A lysine on one strand of the target is the most distinctive residue of this site, because the starting binder meets it in three ways: through its charge, its side-chain carbons and its backbone. The target is the lipoic acid-binding regulatory protein from Thermodesulfobacteriota, or possibly one domain of it, and the binder is a 124-residue nanobody. All structures and binding changes here are computed from predicted interfaces, not measured.

Target sequence: MTDSSADNSTGTPCRPEINYPCIWEYRVIGTDRQRLTEIIMSACEPAVPTIRDGNRSSQGRYCSVNATVEVSSEDMRLAIFARISNNPEIKLVI

Starting binder: EVQLVESGGGLVQPGGSLRLSCAASGRIDNINSMGWYRQAPGKGRELVAGIRVVDDFAGYADSVKGRFTISRDNAKNTLYLQMNSLRPEDTAVYYCAFYVKRPPGPRPPATLYWGQGTLVTVSS

The predicted pose of the binder on its target:
């Protein structure tokens, strides 16, 4: 039998829920824009990210690249993060 | 389990400042990086800032660079976001996240600890 009794769905809000699949954005910081793009493309395979150049630092030493890609799961999202972040040419990925 | 708790949100006028804090309810070892994200009503999650734990190298979304500063307290694994020159478009629920790096293996830095969020409203 259905238990459709009204409940006061008043539960306390919890941490944000990420619903997959979704479009996820990475910001990747390093010194060579072309290399950043290549590393990101490789990390996302077989998915194909959309790449956009970011601003350079005020001193011009660092550059950033933004990448958006559809991720099908948390595992995929974090695997891409790890592949990028583990490359020694990468200063930081956000 | 361990939870992250954000605080410091509130209502502020454009041009104002707020300082957000994020503290863990327990000990988390092997934190690789920490970050702030935000989500405006009806929109997806947006990057704000990140910090690398090994050397505190910080990175920012272009929309906040020069106005926001991320920092942390090594002893307490507490993360901060100083927000200056606030604009109405900064209005959002702000979340912190800690990423734990695993030893070599198939597991990504998937231990993503999220906070419950703290609301920042920038409005005259």
């Amino acid at each position: 039998m259905t238990d459709s009794s009204a409940d006061n769905s008043t539960g306390t809000p919890c941490r944000p829920e990420i619903n997959y699949p979704c479009i996820w954005e990475y910001r990747v910081i390093g010194t060579d824009r072309q290399r950043l793009t290549e590393i990101i493309m490789s990390a996302c395979e077989p998915a194909v990210p959309t790449i956009r150049d970011g601003n350079r630092s005020s001193q011009g030493r660092y550059c950033s690249v933004n990448a958006t890609v559809e991720v099908s799961s948390e595992d995929m999202r974090l695997a891409i993060f790890a592949r990028i972040s583990n490359n020694p040419e990468i200063k930081l990925v956000i | 389990e361990v939870q992250l708790v954000e605080s410091g949100g509130g209502l502020v006028q454009p041009g104002g400042s707020l300082r957000l804090s994020c503290a863990a309810s327990g000990r988390i070892d092997n934190i690789n990086s920490m970050g702030w994200y935000r989500q405006a009503p009806g929109k997806g999650r947006e990057l704000v800032a990140g910090i690398r734990v090994v050397d505190d190298f910080a990175g920012y979304a272009d929309s906040v660079k020069g106005r926001f500063t991320i920092s942390r307290d090594n002893a307490k694994n507490t993360l901060y976001l100083q927000m200056n020159s606030l604009r109405p478009e900064d209005t959002a629920v702000y979340y912190c996240a800690f990423y734990v790096k695993r030893p070599p293996g198939p597991r990504p830095p998937a231990t993503l600890y999220w906070g419950q969020g703290t609301l920042v409203t920038v409005s005259s």

Numbering runs sequentially along each chain, not by an antibody scheme. The lysine is target K91, met by binder R52, D55 and F57 of CDR2. CDR3 lies against the target helix bearing L78 and A82, while the framework reaches target P16, W24 and R27. Each variant is made by editing the running best, initially the starting binder.

We begin with A110Y in CDR3, where the alanine only grazes target L78. After this edit, the predicted affinity for the target is higher, and Y110 is carried forward. The tyrosine rests on target F81 and A82 and hydrogen-bonds to N86. Its ring probably covers helix surface that a methyl group cannot reach, while its hydroxyl suits the polar neighbor.

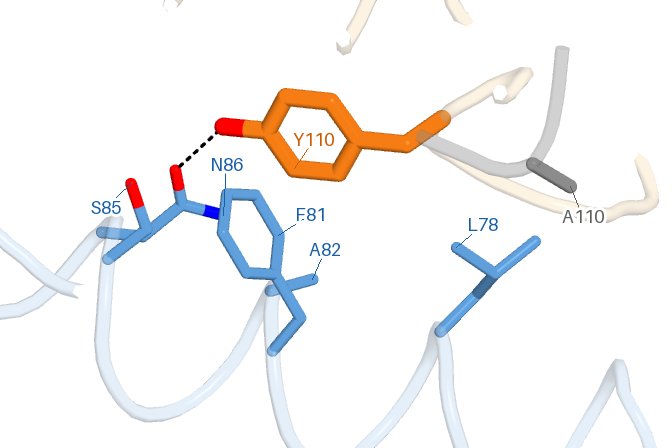
A110Y, with the old side chain gray, the new one orange, and target L78, F81, A82, S85 and N86 blue. The close-ups each come from a single predicted structure, whose polar contacts are dashed; the discussion ignores those that don't recur across predictions.

F57H changes the CDR2 phenylalanine that lies against target I29, Y62, K91 and L92. Taken on its own, the edit is predicted to disfavor binding, so F57 stays. The histidine cannot be placed reliably, but a smaller, more polar ring plausibly suits this largely hydrophobic patch less well.

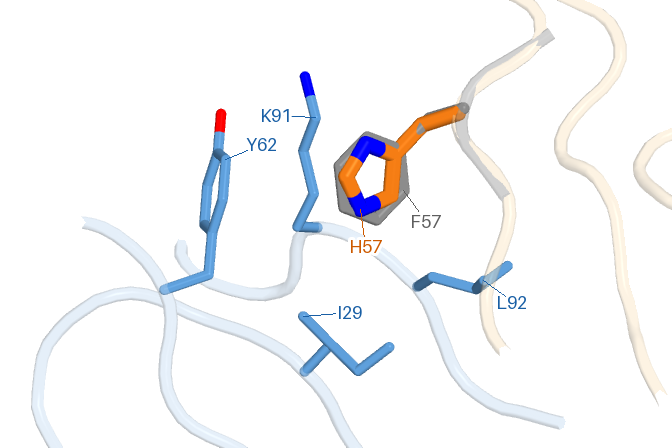
F57H beside target I29, Y62, K91 and L92.

Next door, A58T replaces an alanine that brushes target L92. All told, the variant is predicted to bind about as strongly as the running best, and it is not adopted. Threonine also just brushes L92, which suggests that its extra atoms find little to do.

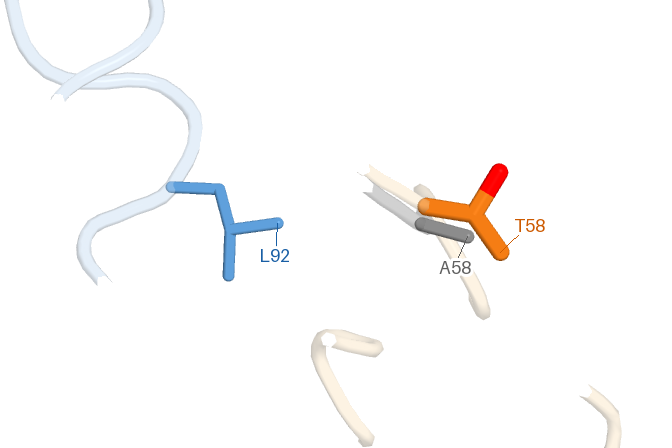
A58T near target L92.

Y99I alters the CDR3 tyrosine resting on target L78 and F81. Our model estimates that the edit greatly diminishes binding, and Y99 is retained. No dependable geometry emerges for isoleucine. A short, branched side chain may be unable to cover the helix as the flat ring does.

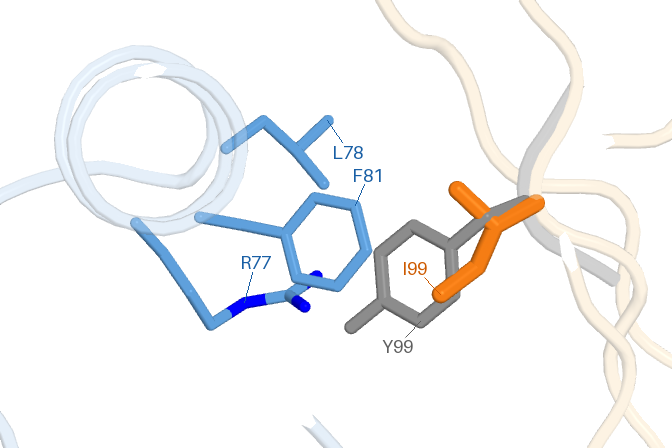
Y99I with target R77, L78 and F81.

One variant combines R52V, Y99I, P108N and Y110M. Binder R52 lies along target K91 and hydrogen-bonds to its backbone, P108 skims target D75, and both tyrosines sit on the helix. The set leaves the binder's predicted hold far looser and is discarded. The new contacts are uncertain. Y99I is already costly alone and could account for much of the loss.

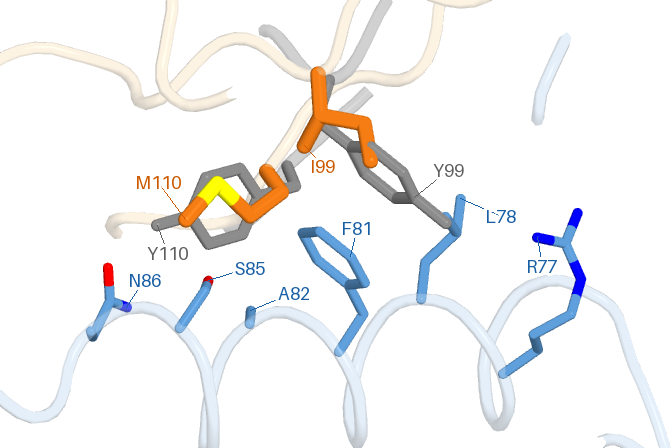
Y110M and Y99I facing target L78, F81, A82 and N86.

F57I returns to the phenylalanine covering target I29, Y62, K91 and L92. After this edit, the computed affinity is lower, and the running best stands. The isoleucine's placement is unresolved, but the result suggests that hydrophobicity alone cannot replace the shape of the phenyl ring.

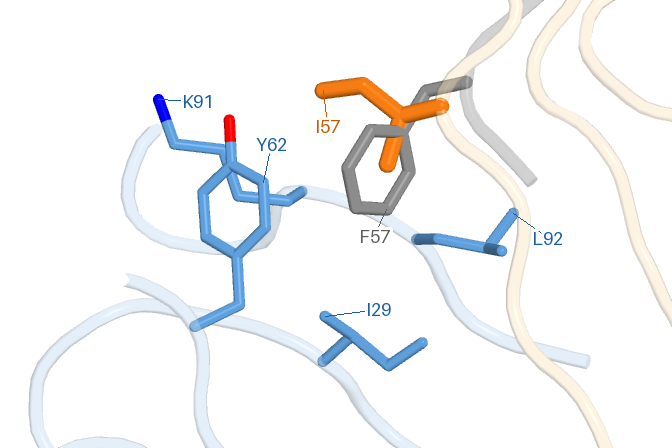
F57I among target I29, Y62, K91 and L92.

Consider G50V, F57R, G59A and P109K together. Both CDR2 glycines lightly touch target L92 and I94, with G59 also near I29; F57 covers its strand patch, and P109 rests on target A82. Taken as a set, the edits are predicted to disfavor binding strongly, and none is kept. With no reliable structure, we can only suspect crowding at the glycines and a cost for putting charges on nonpolar surface.

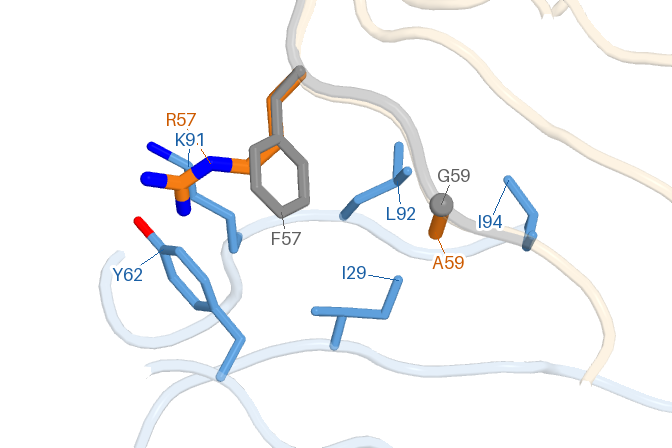
F57R and G59A laid onto the earlier design's pose, with target I29, Y62, K91, L92 and I94.

I51Y enlarges a CDR2 residue in marginal contact with target L92. All told, the variant is predicted to bind more weakly and is dropped. Tyrosine is just as marginal there. Binder R52 and D62 gain hydrogen bonds to the backbone of target I90 and N55, respectively, and R52's charge no longer sits close to target K91. These changes look helpful, so the contacts do not explain the loss.

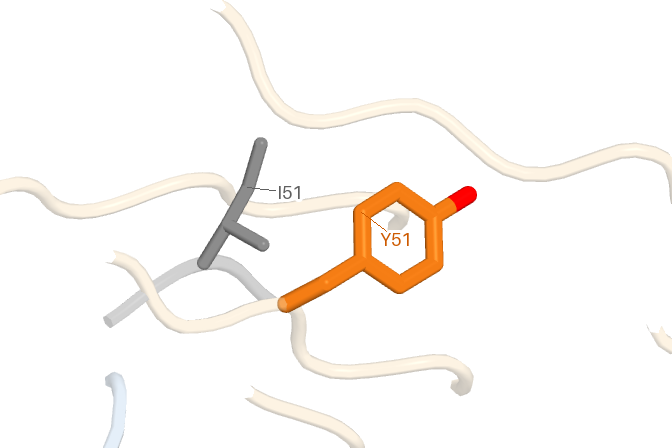
I51Y, with no target residue close enough to be drawn.

Y99W puts a larger aromatic in place of the tyrosine on target L78 and F81. Our model estimates that this diminishes binding, so tyrosine stays. Tryptophan meets the same partners, leaving the cause unclear. Its bulk may fit less well, or the tyrosine hydroxyl may matter.

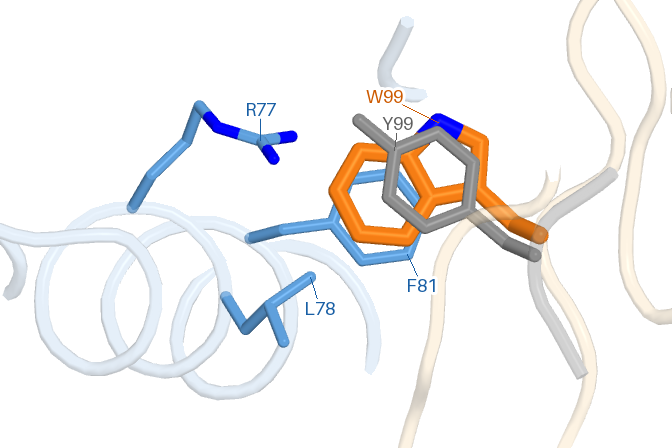
Y99W beside target R77, L78 and F81.

G50Y adds a ring where glycine just reaches target L92 and I94. The edit leaves the modelled hold on the target far looser than that of the running best, which keeps G50. The tyrosine has no trustworthy placement and probably lacks room. A glycine with little contact does not necessarily mark a cavity waiting to be filled.

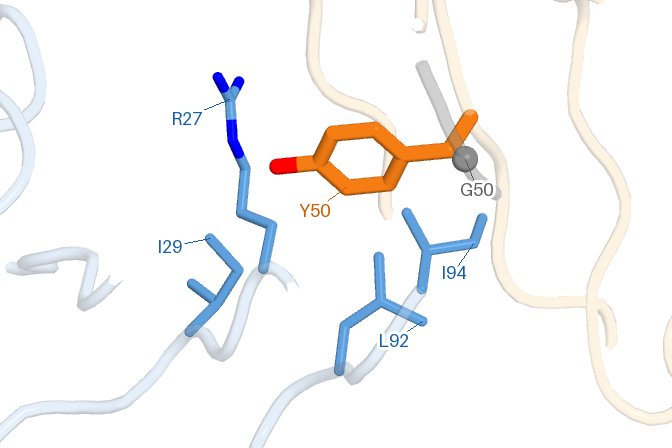
G50Y with target R27, I29, L92 and I94.

R52V now comes alone, removing the arginine that lies along target K91 and bonds to its backbone despite their like charges. After this edit, the predicted affinity is far lower, and valine is rejected. Its contacts cannot be assigned, but the position seems to prefer a long, flexible side chain with a polar tip.

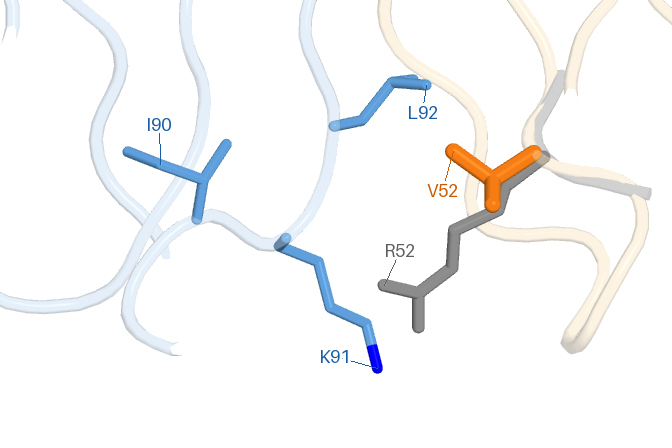
R52V laid onto the earlier design's pose, near target I90, K91 and L92.

S33L, R52G, F57V and Y110R span all three CDRs. Binder S33 grazes target F81, R52 and F57 meet the strand at target K91, and Y110 meets target F81, A82 and N86. Taken together, the edits appear in the model to disfavor binding heavily, and all are set aside. No clear arrangement is predicted. Losing several established contacts at once is a likely cause, though the blame cannot be divided.

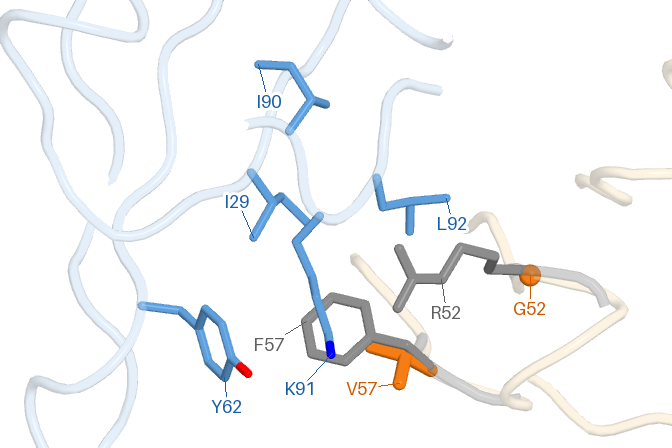
F57V and R52G laid onto the earlier design's pose, with target I29, Y62, I90, K91 and L92.

F57M substitutes a flexible chain for the ring on target I29, Y62, K91 and L92. All told, this variant is expected to bind much more weakly, and F57 remains. Methionine's position is uncertain. Since histidine, isoleucine and methionine all fall short, the patch probably favors a side chain that is both flat and nonpolar.

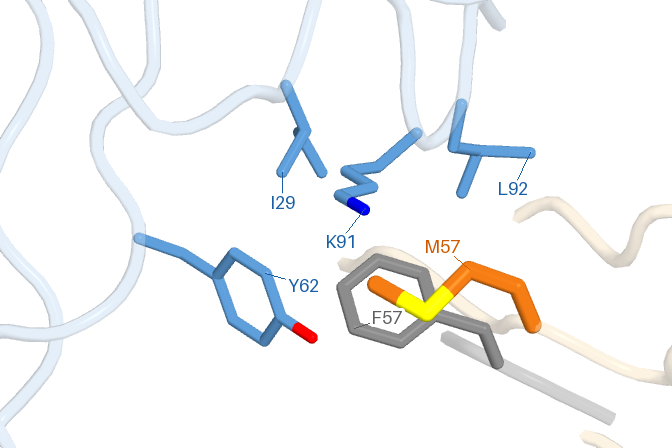
F57M against target I29, Y62, K91 and L92.

Now take I51L, A58L, Y99R and R107H. Binder I51 and A58 skim target L92, R107 skims target D75, and Y99 covers target L78 and F81. Our model estimates that the combination sharply diminishes binding, so the running best is unchanged. The structure is too uncertain to read. A charge in place of Y99 on hydrophobic surface is a reasonable suspect, but it is not tested alone.

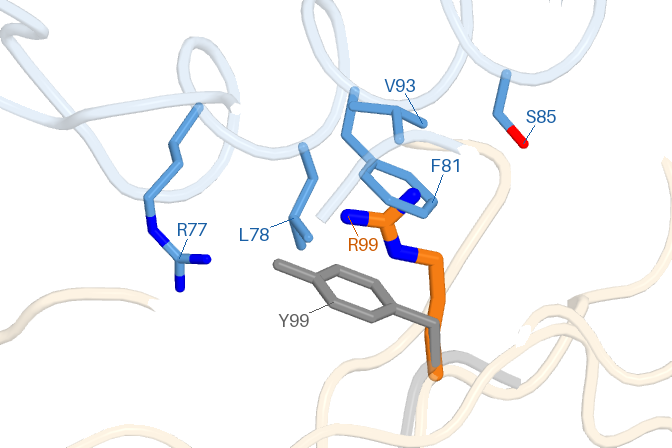
Y99R laid onto the earlier design's pose, with target R77, L78, F81, S85 and V93.

L112D changes a CDR3 leucine that makes only glancing contact with target R77 and L78. It leaves the binder's predicted hold tighter, and D112 joins the running best. The aspartate forms salt bridges with target R15 and R77 and lies against L78. Target E74 brings a like charge close, but pairing with the arginines apparently outweighs that repulsion.

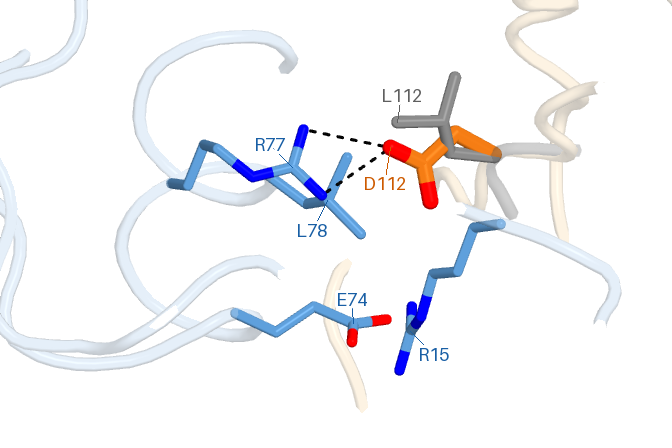
L112D among target R15, E74, R77 and L78.

S33V, R52K, A58T and R107G arrive together. Binder S33 lightly touches target F81, L92 and V93, R52 engages target K91, A58 brushes target L92, and R107 now has no steady partner. After these edits, the predicted affinity is higher, and all four are carried forward.

V33 nestles against target F81 and L92. K52 keeps the backbone hydrogen bond to target K91 without arginine's packing or close like charge. T58 only grazes target I29 and L92, and G107 makes no lasting contact. Better hydrophobic packing and less repulsion are plausible reasons, but no single edit can take the credit.

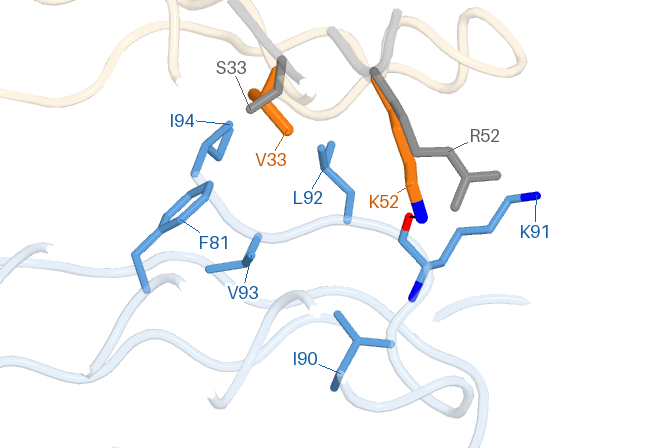
R52K and S33V with target F81, K91, L92 and V93.

K52W replaces the lysine bonded to the backbone of target K91. Taken on its own, the edit is predicted to disfavor binding strongly, so K52 stays. Tryptophan lies on target K91 and L92 without that bond, and binder R45 loses its contact with target I18. As with valine, a nonpolar surface seems a poor substitute for a flexible, positively charged side chain.

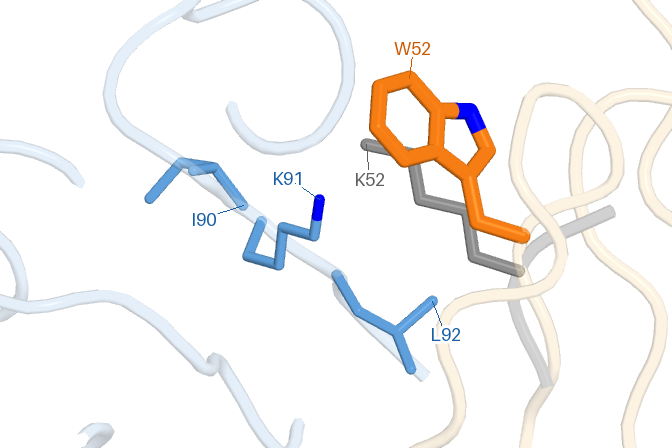
K52W beside target I90, K91 and L92.

In CDR1, N32D alters an asparagine that hydrogen-bonds to target S85. All told, the variant is predicted to bind more strongly and becomes the running best. Aspartate keeps the bond to S85, while binder K52 loses its bond to the target K91 backbone, so that bond is evidently dispensable. A charged acceptor may suit the serine better, though the contacts alone do not explain the gain.

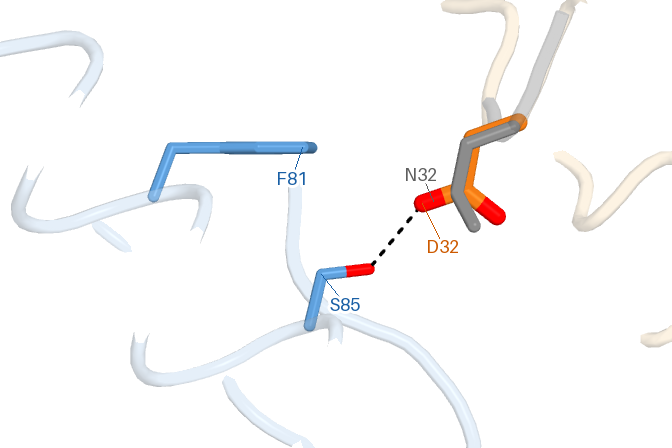
N32D near target F81 and S85.

Another variant joins I51R, G59S, Y99L and P109A. Binder I51 grazes target L92, G59 grazes target I29, L92 and I94, Y99 covers target L78 and F81, and P109 rests on target A82. Our model estimates that the set diminishes binding, and it is not kept.

R51 remains peripheral, while S59 gains packing against target I29 and K52 against target L92. On the helix, L99 keeps target F81 but loses L78, A109 scarcely reaches target A82, and Y110 shifts its hydrogen bond from target N86 to S85. Thinner coverage of the helix may outweigh the gains on the strands.

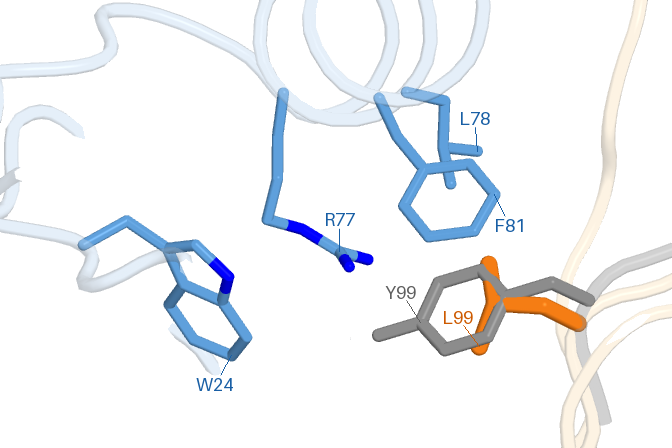
Y99L with target W24, R77, L78 and F81.

The overall best is the design completed by N32D, which also carries S33V, R52K, A58T, R107G, A110Y and L112D. It is predicted to bind far better than the start, and its interface is modelled with confidence.

Final binder: EVQLVESGGGLVQPGGSLRLSCAASGRIDNIDVMGWYRQAPGKGRELVAGIKVVDDFTGYADSVKGRFTISRDNAKNTLYLQMNSLRPEDTAVYYCAFYVKRPPGPGPPYTDYWGQGTLVTVSS

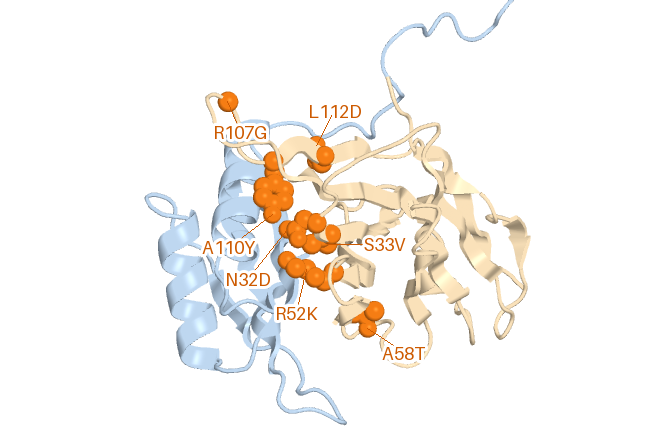
The whole final complex, with the target pale blue, the binder pale orange and the side chains that differ from the start as orange spheres.

What does this target want from a binder? Along its helix, the predictions favor tyrosine at binder position 99, covering target L78 and F81, and at 110, covering F81 and A82 while bonding to N86. They also favor aspartates at either end: binder D112 against target R15 and R77, and binder D32 at target S85. On the strands, they favor phenylalanine at 57 and a long, positive side chain at 52, where the final lysine hydrogen-bonds to target S85. Binder V33 links the helix and strand surfaces, although it is tested only alongside other edits. The salt bridges from binder D55 to target K91 and from binder D62 to target R27 are present at both start and finish, but no variant tests them.

The predictions argue against replacing F57 or Y99, even with the other hydrophobic residues tried, against valine or tryptophan at 52, and against a bulky ring at 50 or 51. They mostly favor keeping the aromatic core intact and giving the positions around it chemistry that matches the target residues nearby.